User: The target is the saposin B-type domain of the pig antimicrobial peptide NK-lysin.

Target sequence: LGLICESCRKIIQKLEDMVGPQPNEDTVTQAASRVCDKMKILRGVCKKIMRTFLRRISKDILTGKKPQAICVDIKICKEKT

Starting minibinder: PLPGSPAYKEAYADAKEIMKMYLKNLKKKDPKLFNKIARKIKGASEKDAKKVARKNIKKFRKLFKKKGINVTDSQQELLVEAMYRILKAL

Co-folded model of the target and the binder:
Amino acid sequence: LGLICESCRKIIQKLEDMVGPQPNEDTVTQAASRVCDKMKILRGVCKKIMRTFLRRISKDILTGKKPQAICVDIKICKEKT
Amino acid sequence: PLPGSPAYKEAYADAKEIMKMYLKNLKKKDPKLFNKIARKIKGASEKDAKKVARKNIKKFRKLFKKKGINVTDSQQELLVEAMYRILKAL
């Protein structure tokens, strides 16, 4: 369903906003530890995503991937044309 | 929390972001239904418009629950307020 994919994209976008324009492993890790607490409705699913996929998410952020691509990589979104 | 408090403002802002996401998705996937709901809300009293919004949001809440996202009753009412304000402003 499109709603969980959209939720993933919103969560990753907020994480990237917190990390800023020059990410490194430490800034991504610290942002990931705090990003879910900034949410109310999505907090639970945010925590599940971070617990399960943080290593992949971090690698993708450091290589400059955008939220849609990251959410495809962790298999929450399907690839779009 | 009391309307106007920092806690209420944070909870409403979170709900508003989620309602924007839902409405964008609804408009894209089913524009006829989106327009029908928007017309009903714009043409009704606040009380009746919120009844329309609540009926729609209960369906949305069921959809989210299947994906592990549990919306509380208080969060549902914040989503109702957000839907009303967003669609009334169109």

All structures and binding effects here are computed, not measured.

Does changing K to Q at position 67 and A to S at position 89 make this a weaker binder?

Reply: Yes, it is predicted to be far weaker. Binder K67, in helix 3, only grazes target L1 and I4, and binder A89, in helix 4, has no lasting contact. The variant cannot be placed reliably on the target, which those sparse contacts do not explain. The starting design remains the incumbent.

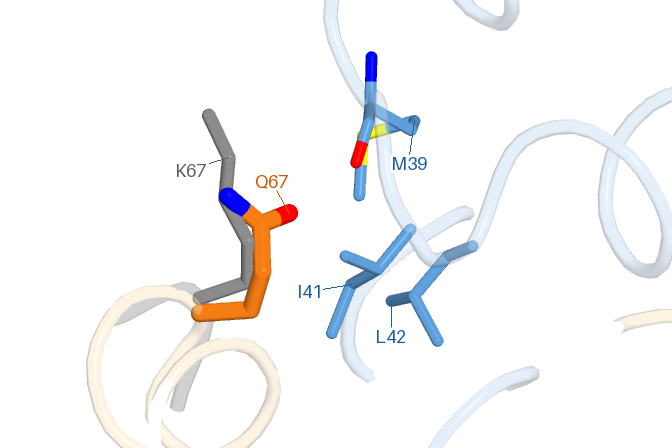
K to Q at position 67, with the old binder overlaid on the new pose, showing the old side chain in gray, the new in orange and target M39, I41 and L42 in blue. Only one of the repeated predictions is pictured each time, with dashes for its possible hydrogen bonds; only those that persist from model to model count as bonds in the text.

User: Is I to F at position 18, with K to Q at position 67, likely to strengthen binding?

Reply: Yes, a large gain is predicted, and both mutations carry forward. In helix 1, binder F18 rests against target I41 and L42 as isoleucine did, and its larger ring may cover that hydrophobic patch better. Binder Q67 only brushes the target. Binder M21 gains contact with target S7, while binder E10 loses its salt bridge to target K40. Since Q67 also appears in the previous variant, F18 is the likelier cause, though it is not isolated.

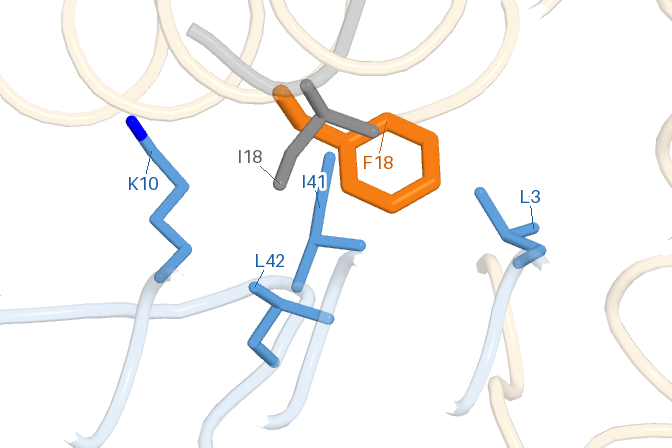
I to F at position 18, beside target L3, K10, I41 and L42.

User: Predict how affinity shifts with E to Y at position 10, A to Y at position 11, D to Q at position 14 and N to K at position 25.

Reply: Sharply downward in the prediction, so the incumbent stays. Binder E10, A11 and D14, in helix 1, surround target K40, with D14 hydrogen-bonding to the backbone of target K40 and I41. The variant sits differently, with binder Q14 reaching the target's N-terminal region and binder K25 taking over target K40. Dismantling the acidic cluster may remove an anchor.

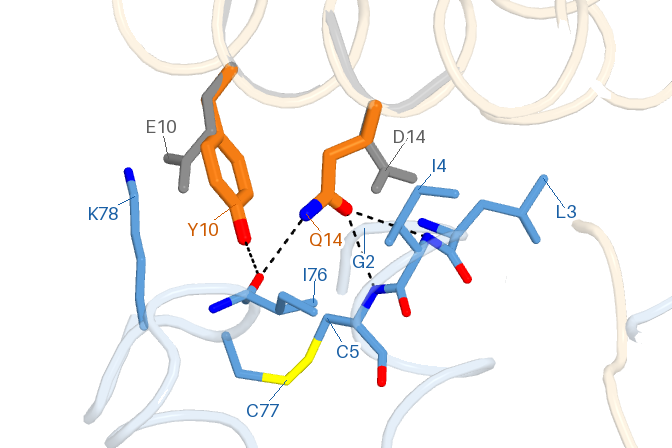
D to Q at position 14 and E to Y at position 10 near target I4, I76 and K78, with the old binder overlaid on the new pose.

User: If we introduce L to P at position 2, K to E at position 36 and L to K at position 63, should the binder improve?

Reply: No, expect no meaningful change, and the incumbent stands. None of the original residues holds a steady contact. Binder K63, in helix 3, merely skims target L1, and binder Q67 settles against target L3. The mutations seem too peripheral to matter.

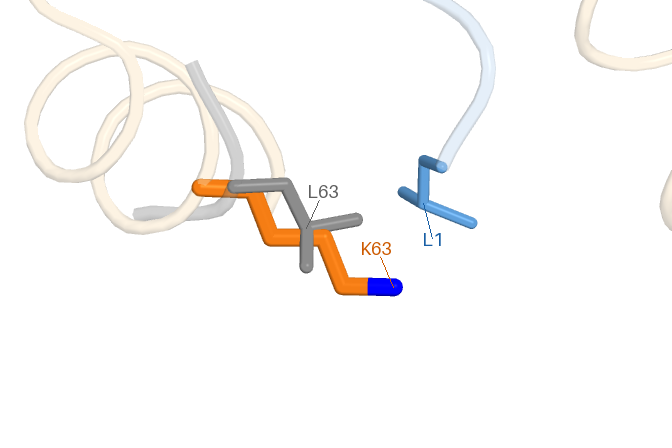
L to K at position 63, beside target L1.

User: Evaluate E to K at position 10, F to Y at position 18, N to Y at position 25 and Q to I at position 75 against the incumbent.

Reply: The variant is predicted to underperform badly and is dropped. No dependable binding mode emerges. Binder E10 lies against target K40, so lysine could bring repulsion. Binder F18 and Q75 both meet target I41, where a tyrosine hydroxyl may be costly to bury. The individual effects cannot be separated.

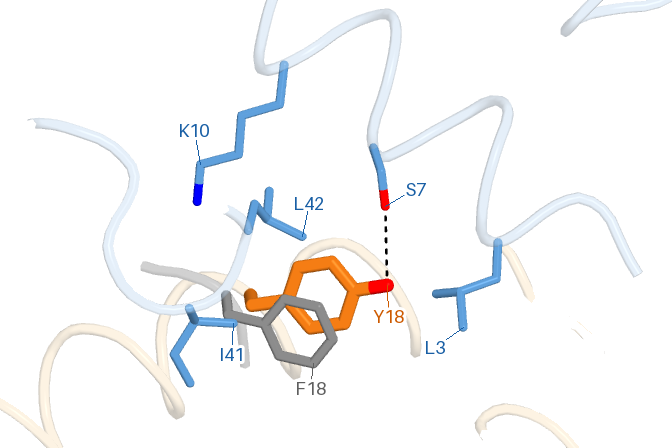
F to Y at position 18, near target L3, S7, K10, I41 and L42.

User: Is binding weaker with A to Y at position 11, D to W at position 14, E to Y at position 17 and M to H at position 21?

Reply: Yes, predicted binding is much weaker, and the incumbent holds. The mutations remove binder D14, with its bonds to the target backbone, and binder E17, which forms salt bridges with target K10 and K14. The variant finds no convincing placement. Bulky rings are probably poor substitutes for carboxylates facing lysines and backbone amides.

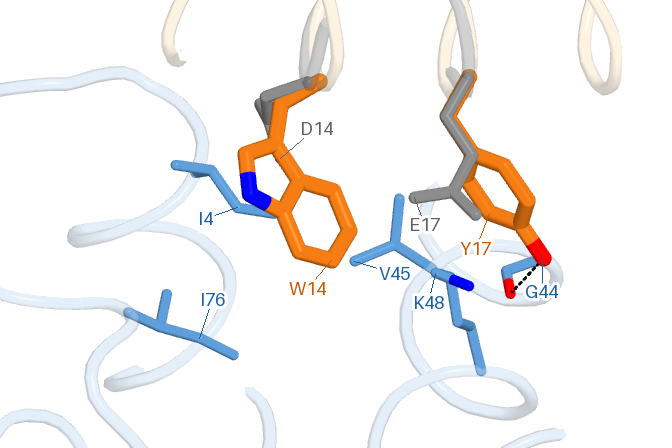
D to W at position 14 and E to Y at position 17 near target I4, V45 and K48, with the old binder overlaid on the new pose.

User: Are A to E at position 11, K to E at position 36, S to E at position 74 and R to E at position 85 likely to strengthen binding?

Reply: Yes, slightly, by the prediction, and this becomes the incumbent. Binder E11 lies against target K40 as alanine did, while the other three positions make no steady contact. Binder I69 gains contact with target V45. A more negative binder may suit this lysine-rich target.

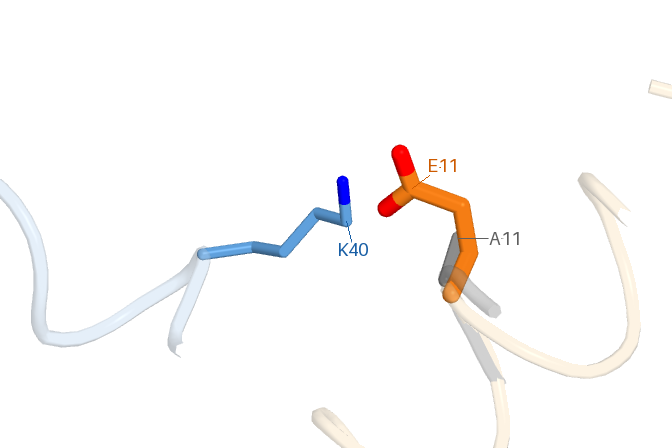
A to E at position 11, beside target K40.

User: Which way does affinity move with N to K at position 25 and G to L at position 68?

Reply: Neither way; predicted affinity is about unchanged, so neither is kept. Both positions go from glancing to closer contact. Binder K25 forms a salt bridge with target E6 and a hydrogen bond to the backbone of target G2, and binder loop residue L68 meets target K48. However, binder E10, D14 and E17 lose packing against target K40, M39 and K10 respectively, which may cancel the gains.

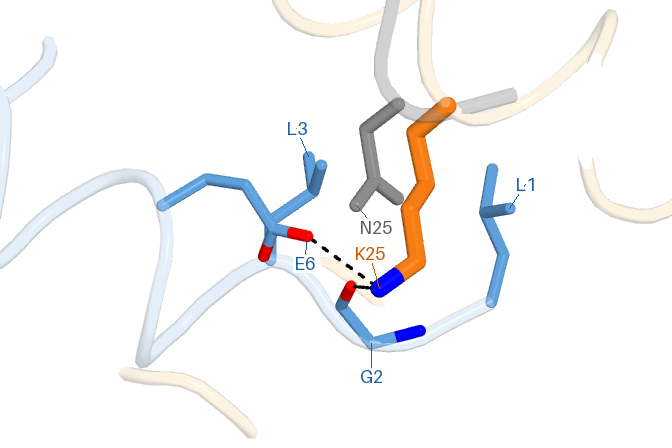
N to K at position 25, beside target L1, G2, L3 and E6.

User: Should we expect improvement from I to Y at position 69 and Q to S at position 75?

Reply: No, expect a decline, leaving the incumbent in place. Binder loop residue I69 nestles among target L3, L42 and V45. Tyrosine keeps those contacts and adds hydrogen bonds to target S7 and the L3 backbone, while binder S75 still meets target I41. Yet binder E10, D14 and E17 lose some packing, so the larger ring may disturb how helix 1 sits.

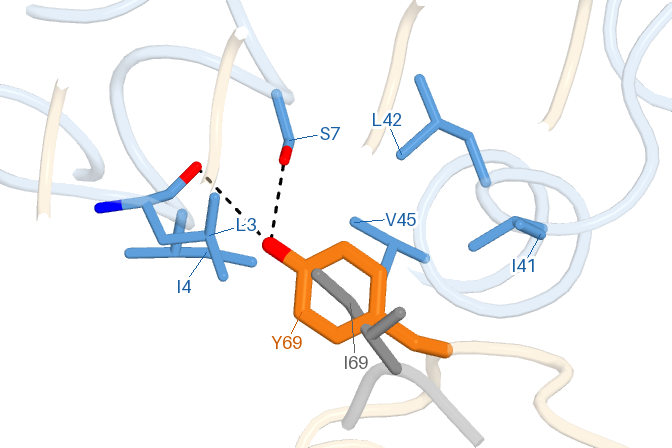
I to Y at position 69, among target L3, S7, I41, L42 and V45.

User: How does F to L at position 18, with K to R at position 29, compare with the incumbent?

Reply: It is predicted to fall far short and is discarded. Binder L18 still touches target I41 and L42, and binder R29 still touches target L1. But binder E17 loses its salt bridge to target K10, and binder Y22 and I69 come away from target L3. The phenyl ring may seat the wider interface better than leucine, although arginine could contribute to the loss.

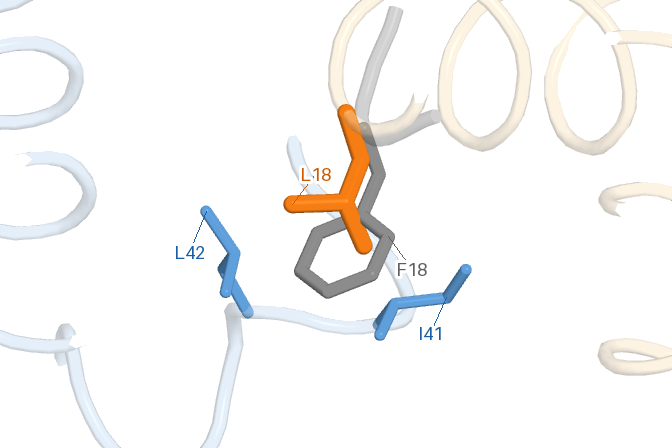
F to L at position 18, beside target I41 and L42.

User: Do M to W at position 21 and Q to F at position 75 weaken the binder?

Reply: Yes, severely in the prediction, so the incumbent stays. Flexible binder M21 lies along target E6, S7 and K10, and binder Q75, in helix 4, meets target I41. With two rigid aromatics there, the complex has no trustworthy arrangement, perhaps because one or both crowd the interface.

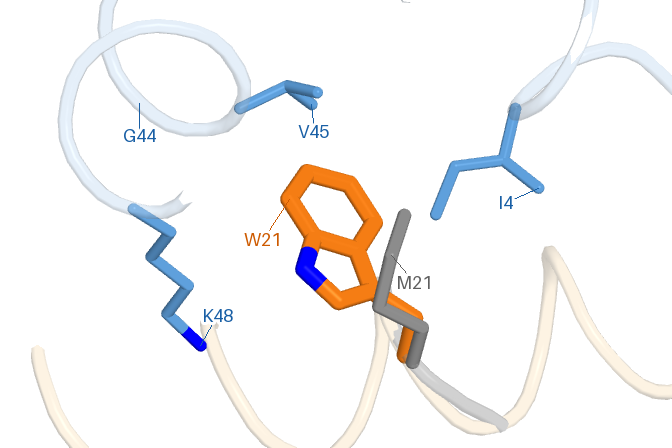
M to W at position 21 near target I4, G44, V45 and K48, with the old binder overlaid on the new pose.

User: Is stronger binding likely with Y to V at position 22, G to N at position 43 and Q to E at position 76?

Reply: Yes, a slight gain is predicted, and all three join the incumbent. Binder V22 keeps tyrosine's contact with target L3, while the other two lie off the interface. Binder N25 and L26 now reach target L3 and L1 respectively, possibly because valine leaves more room. Binder E11 gains a salt bridge to target K40, though binder E17 loses one to target K14.

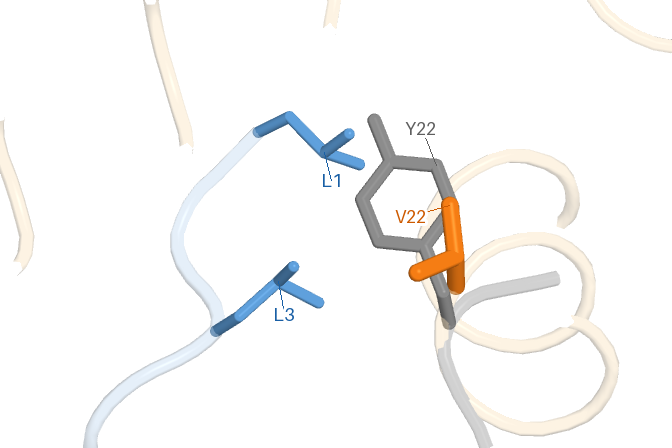
Y to V at position 22, beside target L1 and L3.

User: Predict the affinity shift for E to W at position 11, M to R at position 21 and N to D at position 25.

Reply: Predicted affinity drops steeply, and the incumbent remains. Binder W11 still touches target K40 but cannot form the salt bridge. Binder R21 loses methionine's packing against target S7 and K10 and puts a positive charge near that lysine. Binder D25 keeps asparagine's contacts, so the other two mutations look more suspect.

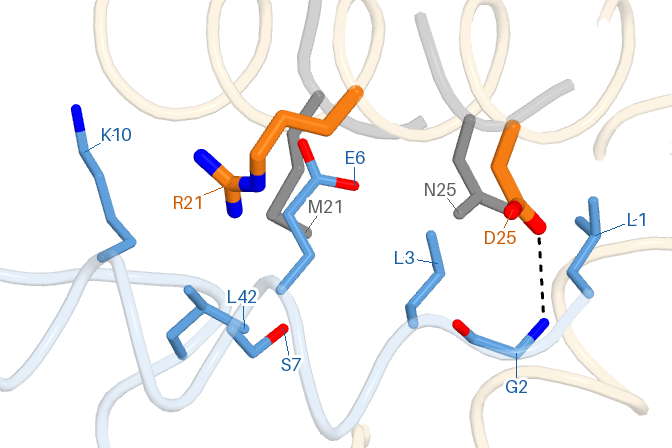
M to R at position 21 and N to D at position 25, near target L1, G2, L3, E6 and K10.

User: Would A to K at position 7, L to K at position 63, V to I at position 80 and A to S at position 89 improve the binder?

Reply: No, expect about the same binding, so none carries forward. Binder position 63 grazes target L1 with either side chain, and the others make no lasting contact. Binder E17 regains its salt bridge to target K14 without evident benefit. Serine at position 89 is tolerated here, so it is hard to blame it alone for the first variant's decline.

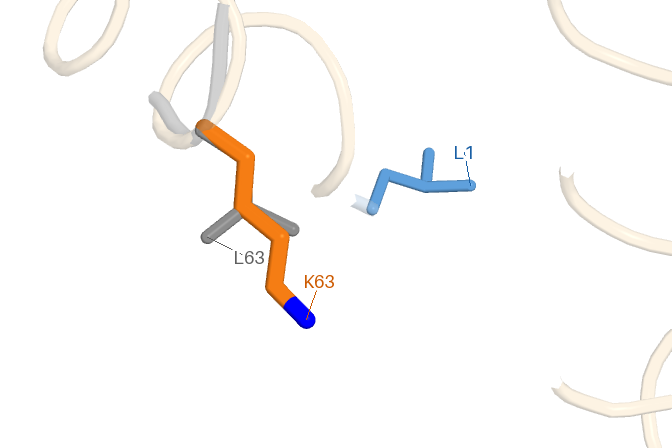
L to K at position 63, next to target L1.

User: Evaluate P to N at position 1, F to V at position 18 and Q to L at position 67.

Reply: This variant is predicted to underperform and is set aside. In the incumbent, binder Q67 now hydrogen-bonds to the backbone of target L1, L3 and I4. Leucine touches those residues, but its side chain cannot make such bonds. Binder V18 offers target I41 and L42 less surface than phenylalanine. Either loss could matter, whereas binder position 1 has no steady contact.

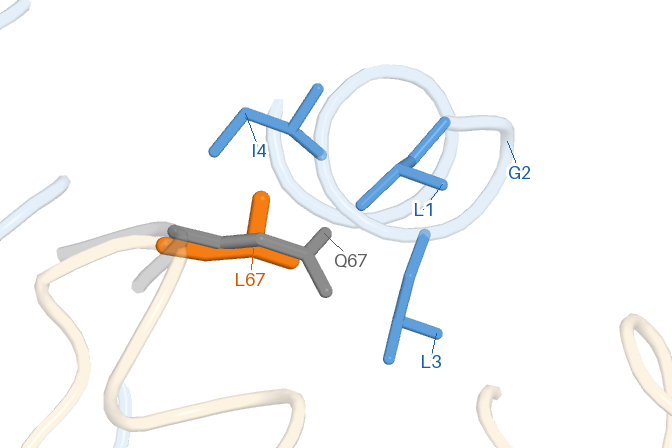
Q to L at position 67, beside target L1, G2, L3 and I4.

User: Is the binder weaker with E to Q at position 17, F to V at position 18, L to Y at position 63 and F to I at position 64?

Reply: Yes, far weaker as modelled, and the incumbent is unchanged. Neutral binder Q17 gives up the salt bridge to target K10. Binder V18 still meets target I41 and L42, and binder I64 still meets target L3, but both are smaller than before. Binder Y63 makes no steady contact. Thinner hydrophobic packing and the lost charge pair plausibly add up.

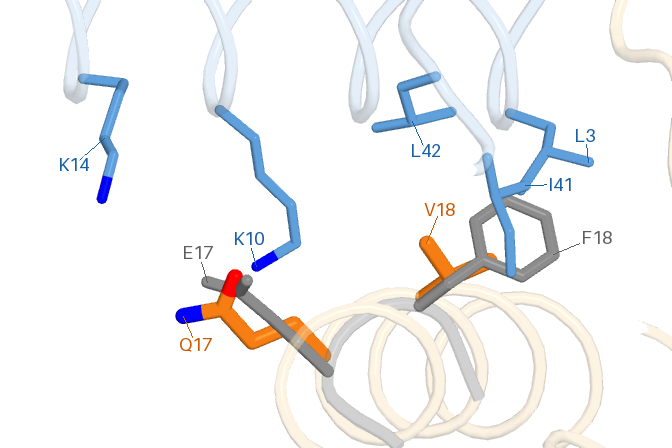
F to V at position 18 and E to Q at position 17, near target K10, K14, I41 and L42.

User: Are N to D at position 25, K to N at position 32 and Q to D at position 67 likely to strengthen binding?

Reply: No, the predicted effect is neutral, so the incumbent stays. Binder D25 remains against target L1 and L3 but nears the like charge of target E6. Binder D67 retains only the backbone bond to target L3, and binder N32 is off the interface. A new bond from binder K29 to the backbone of target G2 may help compensate.

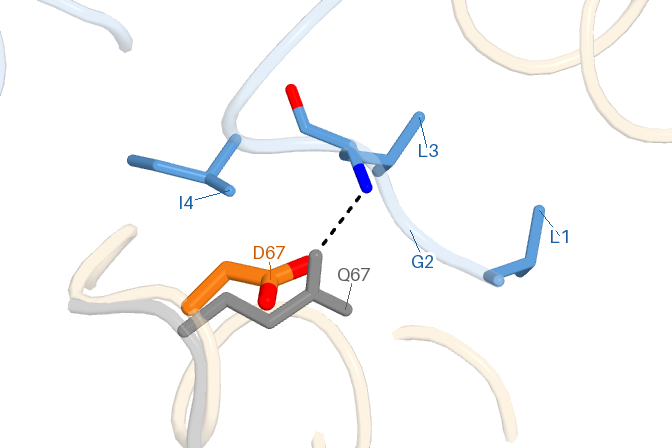
Q to D at position 67, beside target L1, G2, L3 and I4.

User: Where does affinity go with D to A at position 14, N to D at position 25, K to Q at position 29 and E to A at position 74?

Reply: Downward in the prediction, and the variant is not kept. Binder A14 cannot replace aspartate's hydrogen bonds to the backbone of target K40 and I41. The binder relocates, bringing its D25 and Q29 against target R43. Since D25 appears in a neutral variant and position 74 makes no steady contact, losing binder D14 is the likeliest cause.

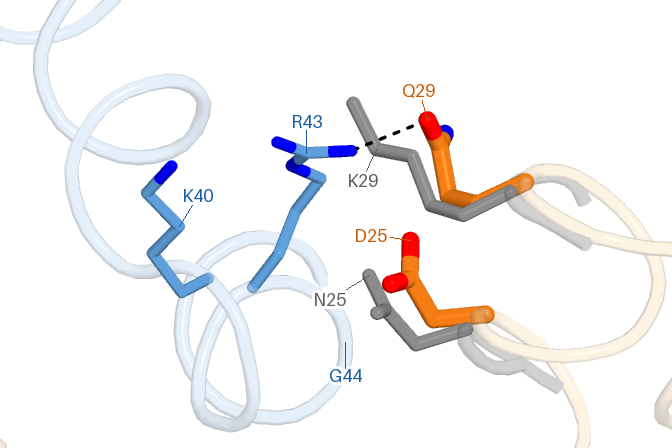
N to D at position 25 and K to Q at position 29 near target K40, R43 and G44, with the old binder overlaid on the new pose.

User: Which design is best overall?

Reply: The incumbent, predicted to bind far better than the start: PLPGSPAYKEEYADAKEFMKMVLKNLKKKDPKLFNEIARKIKNASEKDAKKVARKNIKKFRKLFKKQGINVTDEQEELLVEAMYEILKAL

It carries the new residues E11, F18, V22, E36, N43, Q67, E74, E76 and E85.

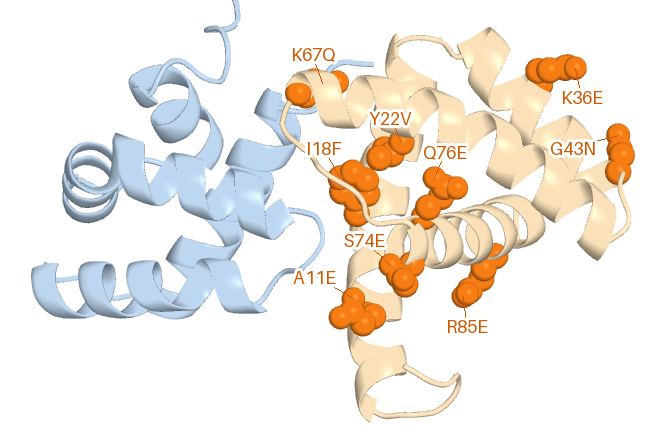
The whole final complex, with the target pale blue, the binder pale orange and side chains that differ from the start as orange spheres.

User: What does this target want from a binder?

Reply: The predictions favor a hydrophobic center flanked by acids, mostly on helix 1, although grouped mutations make each assignment an inference. Binder F18 covers target I41 and L42, supported by binder I69, Q75 and L79, while binder V22 and F64 meet target L3. Binder D14 bonds to the backbone of target K40 and I41, and binder E11 and E17 pair with target K40 and K10. Flexible methionine suits binder position 21, and a polar side chain at position 67 can bond to the target's N-terminal backbone.

The predictions disfavor variants that replace binder F18, remove the acids at positions 14 or 17, put positive charge beside target lysines, or add bulky rings at binder positions 21, 69 or 75.